Designing a minibinder against a DM13 domain-containing protein

The target is a DM13 domain-containing protein from Tylenchomorpha.

Target sequence: MLQSGPIKVLDTKTIEVTEFTFLSDNLPAWFMVGKEIMPNAKGHIVPIFDKINKSFNCDSLREYHNETVTLRLPDPFDIKDVFWFAIFSIPRNIPLSHIYLPYNDMQLPPDLVNLQTPQCIWRRNIA

Starting binder: SPFLHFDSGSEANRKIFAKKAYRRIKRENPGVDLDDYETLRAVLKKKGVSDENVELVWDYALKN

Modelled complex:
């Protein structure tokens, strides 16, 4: 199962996915963004942001049960630089779900968190 | 603006796609006659856009 409530863009770097439910049995997936018109594996993993600890999680998604998730786009990208936002399985090379954000030509609130956001690198773990 | 959620088939998502895609190809192809269907289709197919999604962009182009 994969569903969410409203997806909110809070500022130039921050996406909030409300009421997120993800029950993908053993299918590794990530939040991803990209600049090309269609979702693909050349996109960029969007880390989950822990507001309390001010830390970032690049791991594949765990199970979620109606939870709100805060995301920050990896440096140097912001919302106006990307075409799509998706839940994407890199090993399977498929989008599980994707949307298009309407903000390319709009003013967005500036990022007041002002933290460097890591570029997440996926590597197949063969250990 | 319409509420977006993870459903790539939603009407709101399709309208946003059509507008974004048209504005991108117009910006990237200055001087190209995108009011011609076969020209617009050729540009989009080079970008990997499905036939269904080409029609969404064309419908947007006709109104704008």
């Amino acid at each position: 199962m994969l569903q969410s409530g409203p997806i909110k863009v809070l500022d130039t770097k921050t996406i909030e996915v409300t009421e997120f439910t993800f029950l993908s049995d053993n299918l590794p997936a990530w939040f991803m963004v990209g600049k090309e018109i269609m979702p693909n594996a050349k996109g960029h993993i969007v880390p989950i942001f822990d507001k309390i600890n001010k830390s970032f999680n690049c791991d594949s998604l765990r199970e979620y049960h109606n939870e709100t998730v805060t995301l920050r786009l990896p440096d140097p990208f912001d919302i106006k630089d990307v075409f799509w936002f998706a839940i994407f399985s890199i090993p399977r090379n498929i989008p599980l779900s994707h949307i298009y954000l309407p903000y390319n030509d709009m003013q967005l609130p500036p990022d007041l968190v002002n933290l460097q956001t890591p570029q997440c690198i996926w590597r197949r773990n063969i250990a | 603006s319409p509420f977006l959620h993870f459903d790539s088939g939603s009407e709101a998502n399709r309208k946003i796609f059509a507008k974004k895609a048209y504005r991108r190809i117009k910006r990237e192809n200055p001087g190209v006659d995108l009011d011609d269907y076969e020209t617009l289709r050729a540009v989009l197919k080079k970008k990997g856009v499905s036939d269904e999604n080409v029609e969404l962009v064309w419908d947007y182009a006709l109104k704008n």

Every structure here is computed, and every verdict on binding comes from a predicted interface score rather than a measurement.

1. We begin with H5→D + N13→S in the binder. H5 only grazes the target, while N13, in the first helix, hydrogen-bonds to the backbone of target H98 and Y100. Computed binding goes down sharply, so the starting binder remains the running best. D5 stays peripheral, and S13 loses those hydrogen bonds, probably because serine is too short.

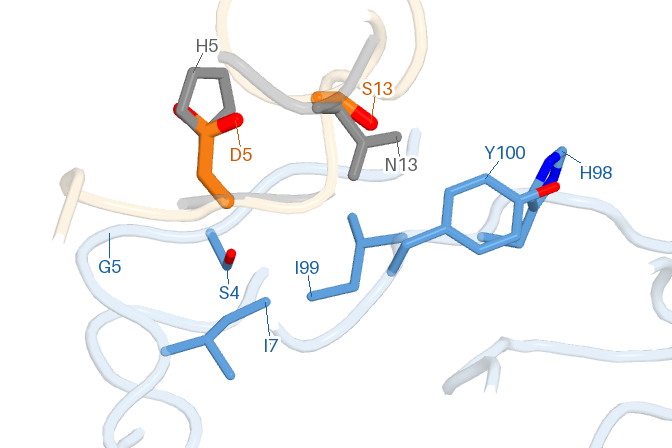
H5→D + N13→S near target I7, H98 and Y100, with old side chains gray, new ones orange and target residues blue. Here and below, any dashes link polar atoms that lie close in one sampled model; some don't hold up in repeat predictions, and the text doesn't count them.

2. Next comes N13→Y + K20→T. Besides N13, this changes a lysine that lies against target F83 and hydrogen-bonds to the backbone of target V82, F83 and L101. The pair is predicted to destabilize the complex severely. No reliable pose emerges, perhaps because threonine lacks lysine's reach and tyrosine cannot mimic a small amide.

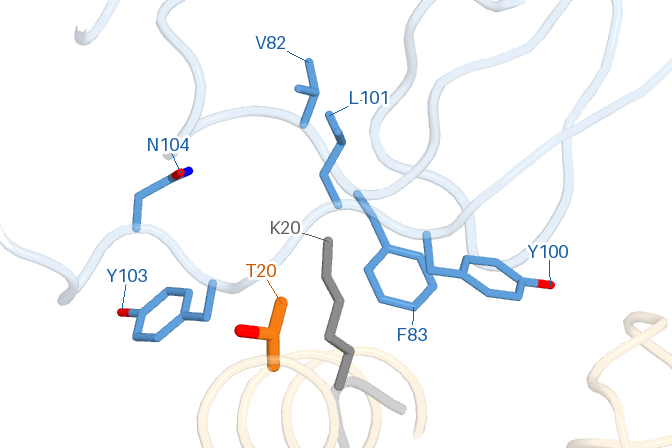
K20→T beside target V82, F83, L101 and N104.

3. In F17→M + K20→M + V49→M, F17 nestles among target I37, M38, F83 and Y100, K20 bonds to the target backbone, and V49 brushes target I37. The candidate is far inferior by the score. Its placement is uncertain, but methionine supplies neither an aromatic ring nor an ammonium group, and either loss could matter.

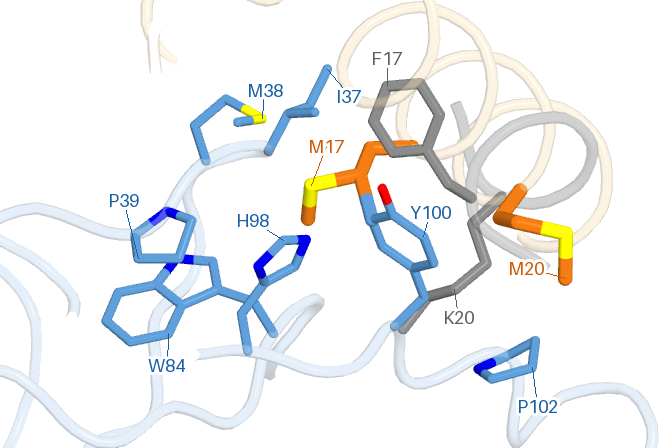
F17→M + K20→M with target I37, M38 and Y100.

4. Now take H5→Y + A12→L + N13→Q. H5 is marginal, A12 has no lasting contact, and N13 holds the target backbone. This set is expected to enhance affinity and becomes the running best. Y5 rests on target G5 and P6, Q13 keeps the bond to target Y100, and L12 stays uninvolved. A larger ring against proline may help, though no substitution is isolated.

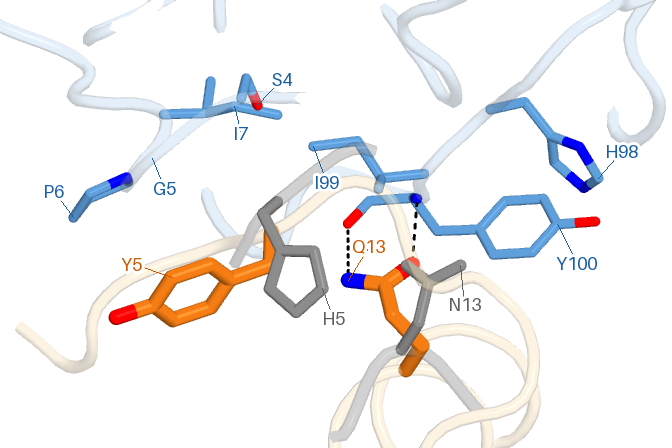
H5→Y + N13→Q near target G5, P6, I99 and Y100.

5. Consider F6→P + S8→V + R24→N + K47→R. F6, in the N-terminal loop, sits among target I7, F85 and I87, and S8 touches target H98. R24 bonds to the backbone of target K35 and, like K47, leans on target I37. The combination is computed to be strongly unfavorable. The binder shifts, P6 disengages, and binder L4 loses its backbone pairing with target I7. Proline probably disrupts this loop's fit, and N24 also gives up the arginine's bond.

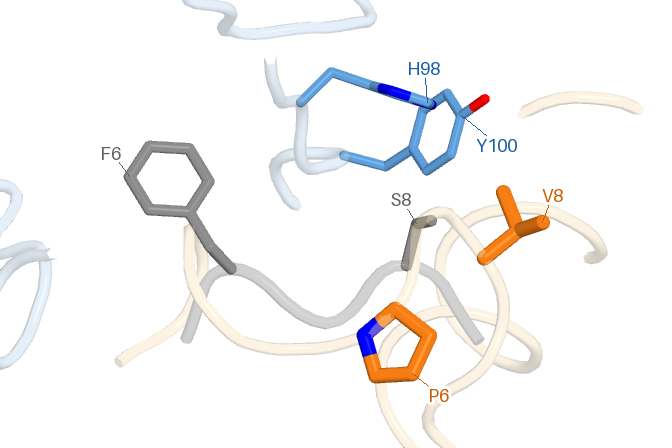
F6→P + S8→V near target H98 and Y100, with the old binder overlaid on the new pose.

6. With F3→P + N53→L, we replace a ring lying on target P6 and a third-helix residue that skims target M38 and Y100. Computed binding goes up, and both substitutions join the running best. P3 makes little contact, but L53 and binder V49 now press on target M38, and binder K19 forms a salt bridge with target D105. Better nonpolar cover for the methionine is a plausible reason.

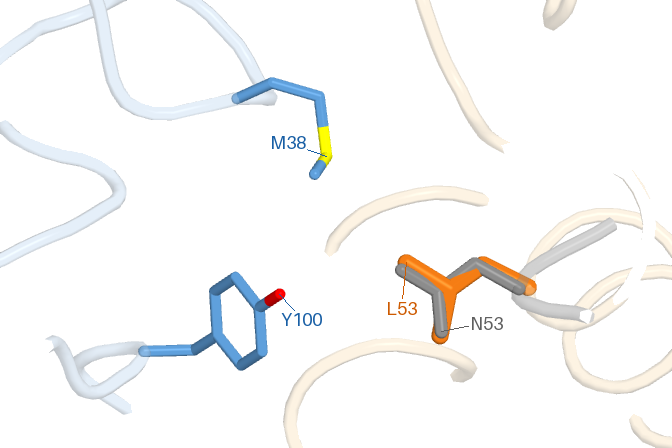
N53→L beside target M38 and Y100.

7. Q13→I + K20→W + A21→N + R23→K reworks the first helix. Q13 and K20 bond to the target backbone, A21 touches target I37, and R23 pairs with target D105. The expected effect is greatly reduced affinity. The model finds no dependable pose. Isoleucine and tryptophan seem poor substitutes for flexible hydrogen-bonding side chains.

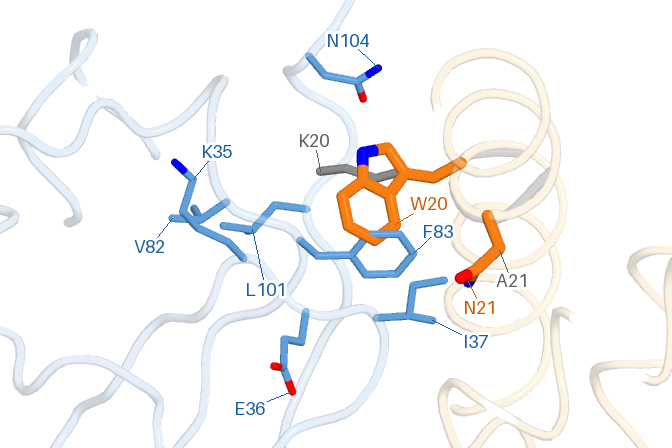
K20→W + A21→N near target I37, V82, F83 and L101, with the variant overlaid on the earlier pose.

8. We turn to S8→Y + K20→R + L53→A. S8 meets target H98, K20 bonds to target V82 and L101, and L53 covers target M38. By the score, this candidate is inferior. Y8 keeps its contact and R20 preserves both bonds, whereas A53 no longer reaches the target. That lost packing is the most visible suspect.

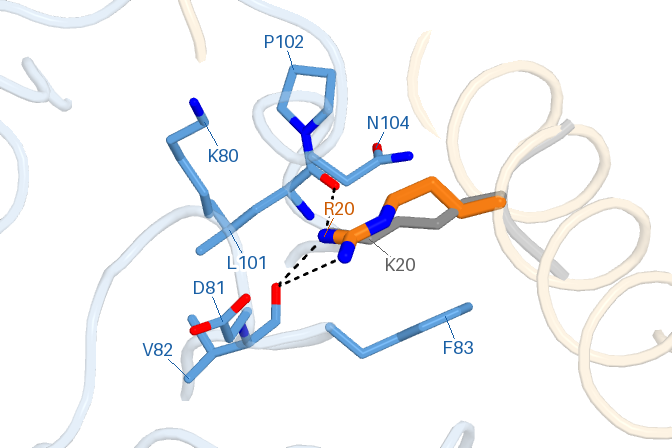
K20→R among target V82, F83, L101 and N104.

9. Q13→D + F17→L + R24→F + K47→F alters the partner of target Y100's backbone and three residues around target I37. Computed binding falls steeply. Without a trustworthy pose, we can only infer that extra rings at the edge cannot make up for losing the ring at 17 and the hydrogen bonds at 13 and 24.

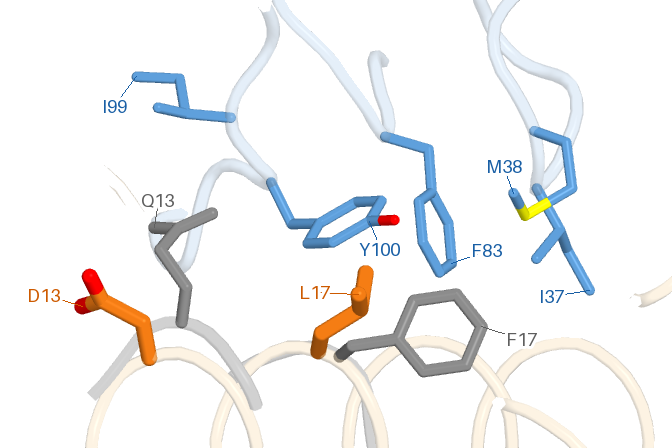
F17→L + Q13→D near target I37, F83 and Y100, with the variant overlaid on the earlier pose.

10. In D7→N + K20→R + A21→E + R24→N, D7 hardly meets the target, K20 bonds to its backbone, and A21 and R24 flank target I37. These changes are predicted to be strongly destabilizing. No convincing pose results. Since R20 still docks in candidate 8, suspicion falls on a carboxylate beside the nonpolar isoleucine and the shortened side chain at 24.

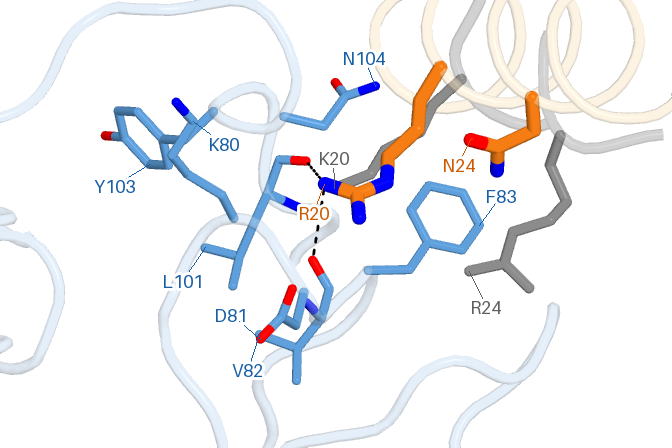
K20→R + R24→N with target V82, F83, L101 and N104.

11. Next is L4→F + Y5→D + Q13→F + F17→I. L4 pairs with the backbone of target I7, Y5 lies on target P6, and Q13 and F17 both meet target Y100. The score rates the result far inferior. The binder moves: F4 takes over the site binder F6 occupied, D5 disengages, and I17 leaves target I37 and M38. The new ring may draw the loop out of register, while F13 cannot replace glutamine's hydrogen bond.

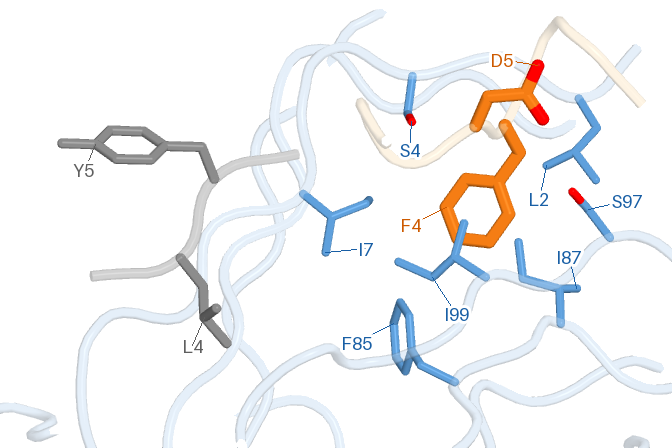
L4→F + Y5→D near target I7, F85, I87 and S97, with the old binder overlaid on the new pose.

12. Y5→H + Q13→N + D59→E restores the starting residues facing target P6 and Y100 and changes the uninvolved D59. This is computed to be unfavorable. N13 regains a bond to target H98, yet H5 misses target P6, and binder K19 loses its salt bridge. With candidate 4, this suggests that Y5 and Q13 are the better pairing.

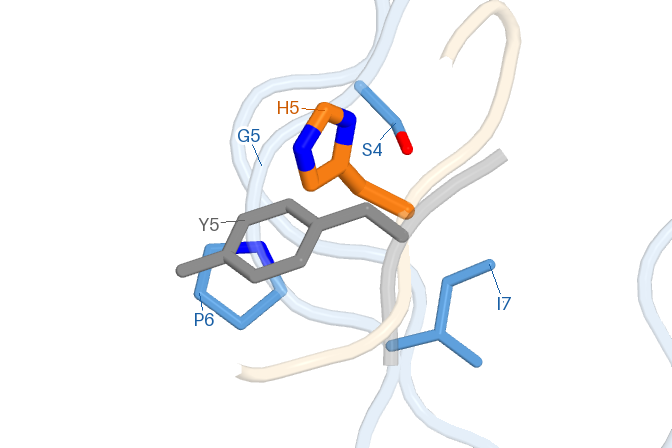
Y5→H beside target G5 and P6.

13. F6→E + R23→K + R24→N + K47→E changes the ring against target I7 and I87, the partner of target D105, and two neighbors of target I37. Affinity is expected to drop substantially. K23 keeps the salt bridge, but E6 leaves the target and the pose shifts, breaking binder L4's pairing with target I7. A charge probably cannot settle into that hydrophobic site.

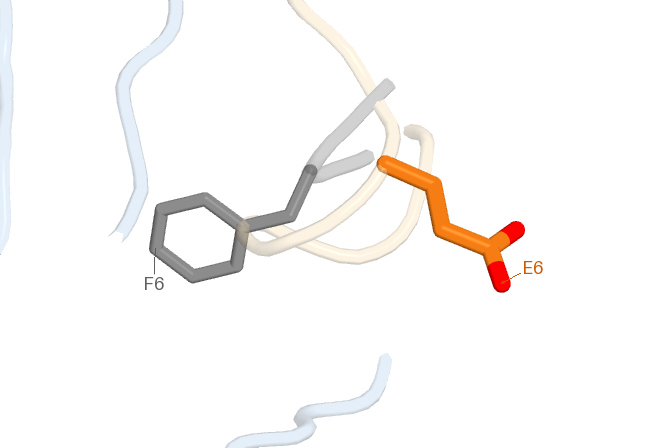
F6→E, with the old binder overlaid on the new pose.

14. Now for F6→L + G9→N + R23→E + N29→H. F6 fills the hydrophobic site, R23 pairs with target D105, and G9 and N29 have no regular partners. The substitutions are predicted to stabilize the complex, giving a new running best. L6 still contacts target I7 and I87, so a ring appears unnecessary there. N9 and H29 remain uninvolved, and E23 puts a like charge near target D105. These contacts do not explain the gain.

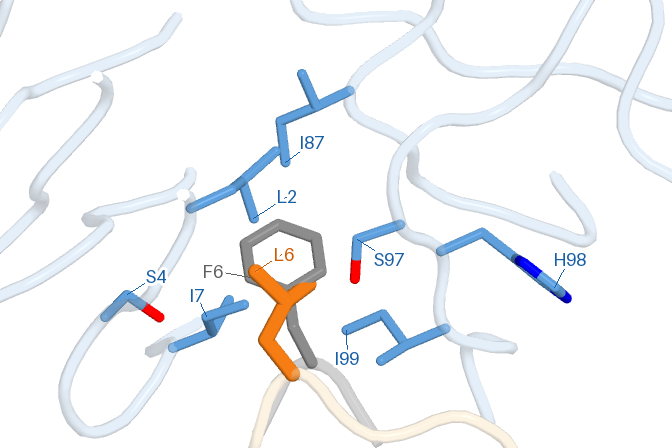
F6→L among target I7, I87, S97 and H98.

15. In D7→E + F17→V + K47→I + V49→R, D7 is peripheral, F17 and K47 touch target I37, and V49 lies on target M38. Computed binding goes down heavily. No pose is credible. Valine is probably too small for the ring's space, and arginine may suit the methionine poorly.

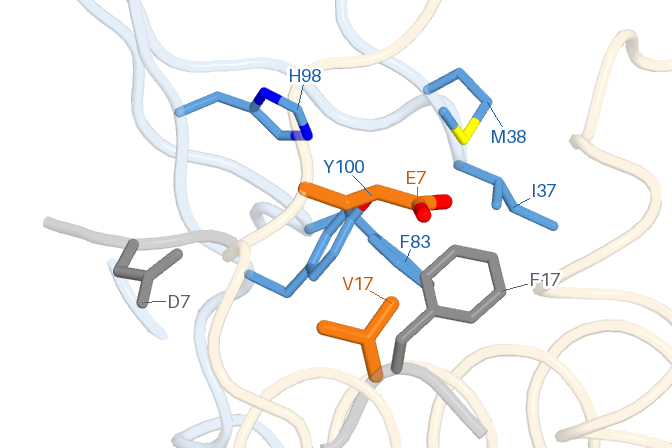
F17→V + D7→E near target I37, M38, F83 and Y100, with the variant overlaid on the earlier pose.

16. S1→G + Q13→N + E55→R changes the glutamine bonded to target Y100 and two residues with little or no contact. The candidate is expected to reduce affinity. N13 again adds a bond to target H98, but binder L6 slips off target I87 and binder K19 loses target D105. As in candidate 12, the shorter amide may cost contacts elsewhere.

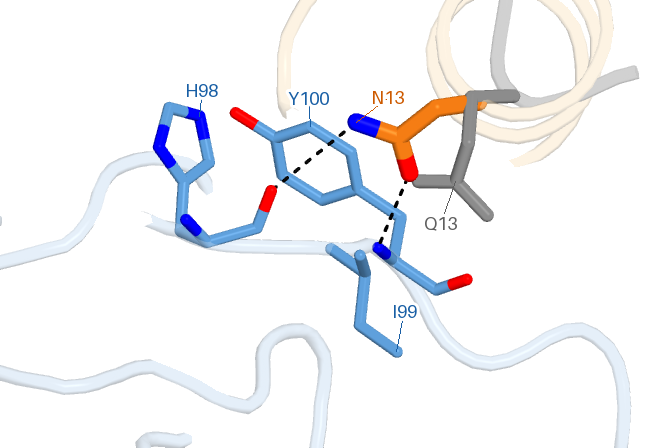
Q13→N beside target H98, I99 and Y100.

17. Take P3→L + L6→I + F17→I + R24→I. P3 rests on target P6, L6 on target I7 and I87, and F17 and R24 on target I37. The change is computed to be unfavorable. The binder shifts, with I6 moving to target I99 and P102 and I17 leaving target I37 and M38. Binder L4's backbone pairing breaks, suggesting that shape matters as well as hydrophobicity.

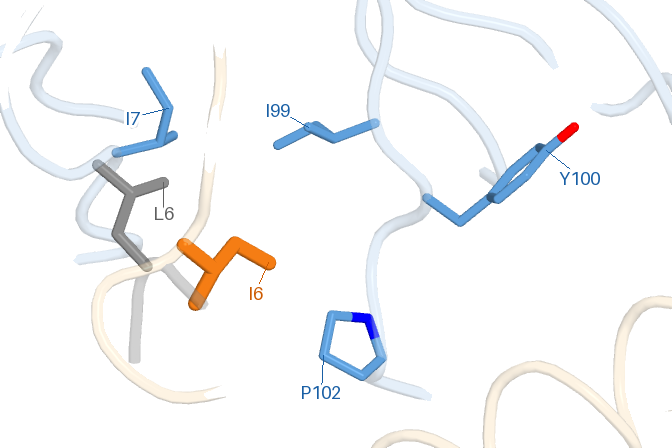
L6→I near target I7, I99 and P102, with the old binder overlaid on the new pose.

The overall best is candidate 14, which also carries the substitutions of candidates 4 and 6. It is far superior to the start by the score, and its interface is confidently predicted.

Final binder: SPPLYLDSNSELQRKIFAKKAYERIKREHPGVDLDDYETLRAVLKKKGVSDELVELVWDYALKN

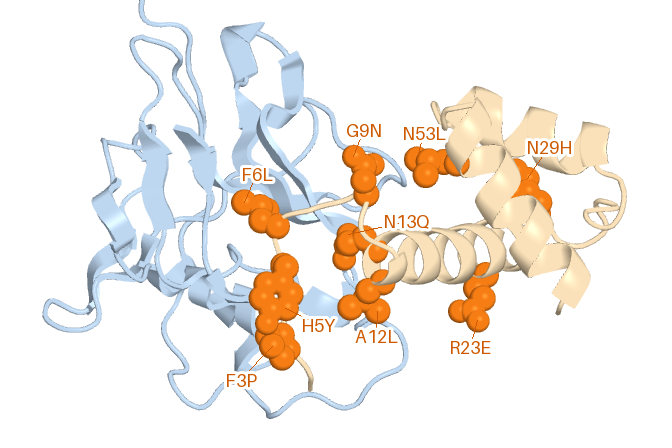
The final complex, with the target pale blue, the binder pale orange and side chains that differ from the start as orange spheres.

So what does this target want? Substitutions always come in groups here, so individual preferences are inferences. In the binder's N-terminal loop, the predictions favor L4 paired with the backbone of target I7, tyrosine at 5 over target P6, and leucine or phenylalanine at 6 against target I7 and I87.

Along the first helix, they favor an amide at 13, preferably glutamine, bonded to target Y100, and phenylalanine at 17 among target I37, M38, F83 and Y100. Lysine at 20 and arginine at 24 supply long side chains that reach the target backbone. Binder K19 pairs with target D105, and position 23 need not be positive. Small A21 suits target I37, while nonpolar V49 and L53 cover target M38.

The predictions argue against proline or an acid at 6, aspartate at 5, replacing F17 or R24, and removing the hydrogen-bonding groups at 13 and 20.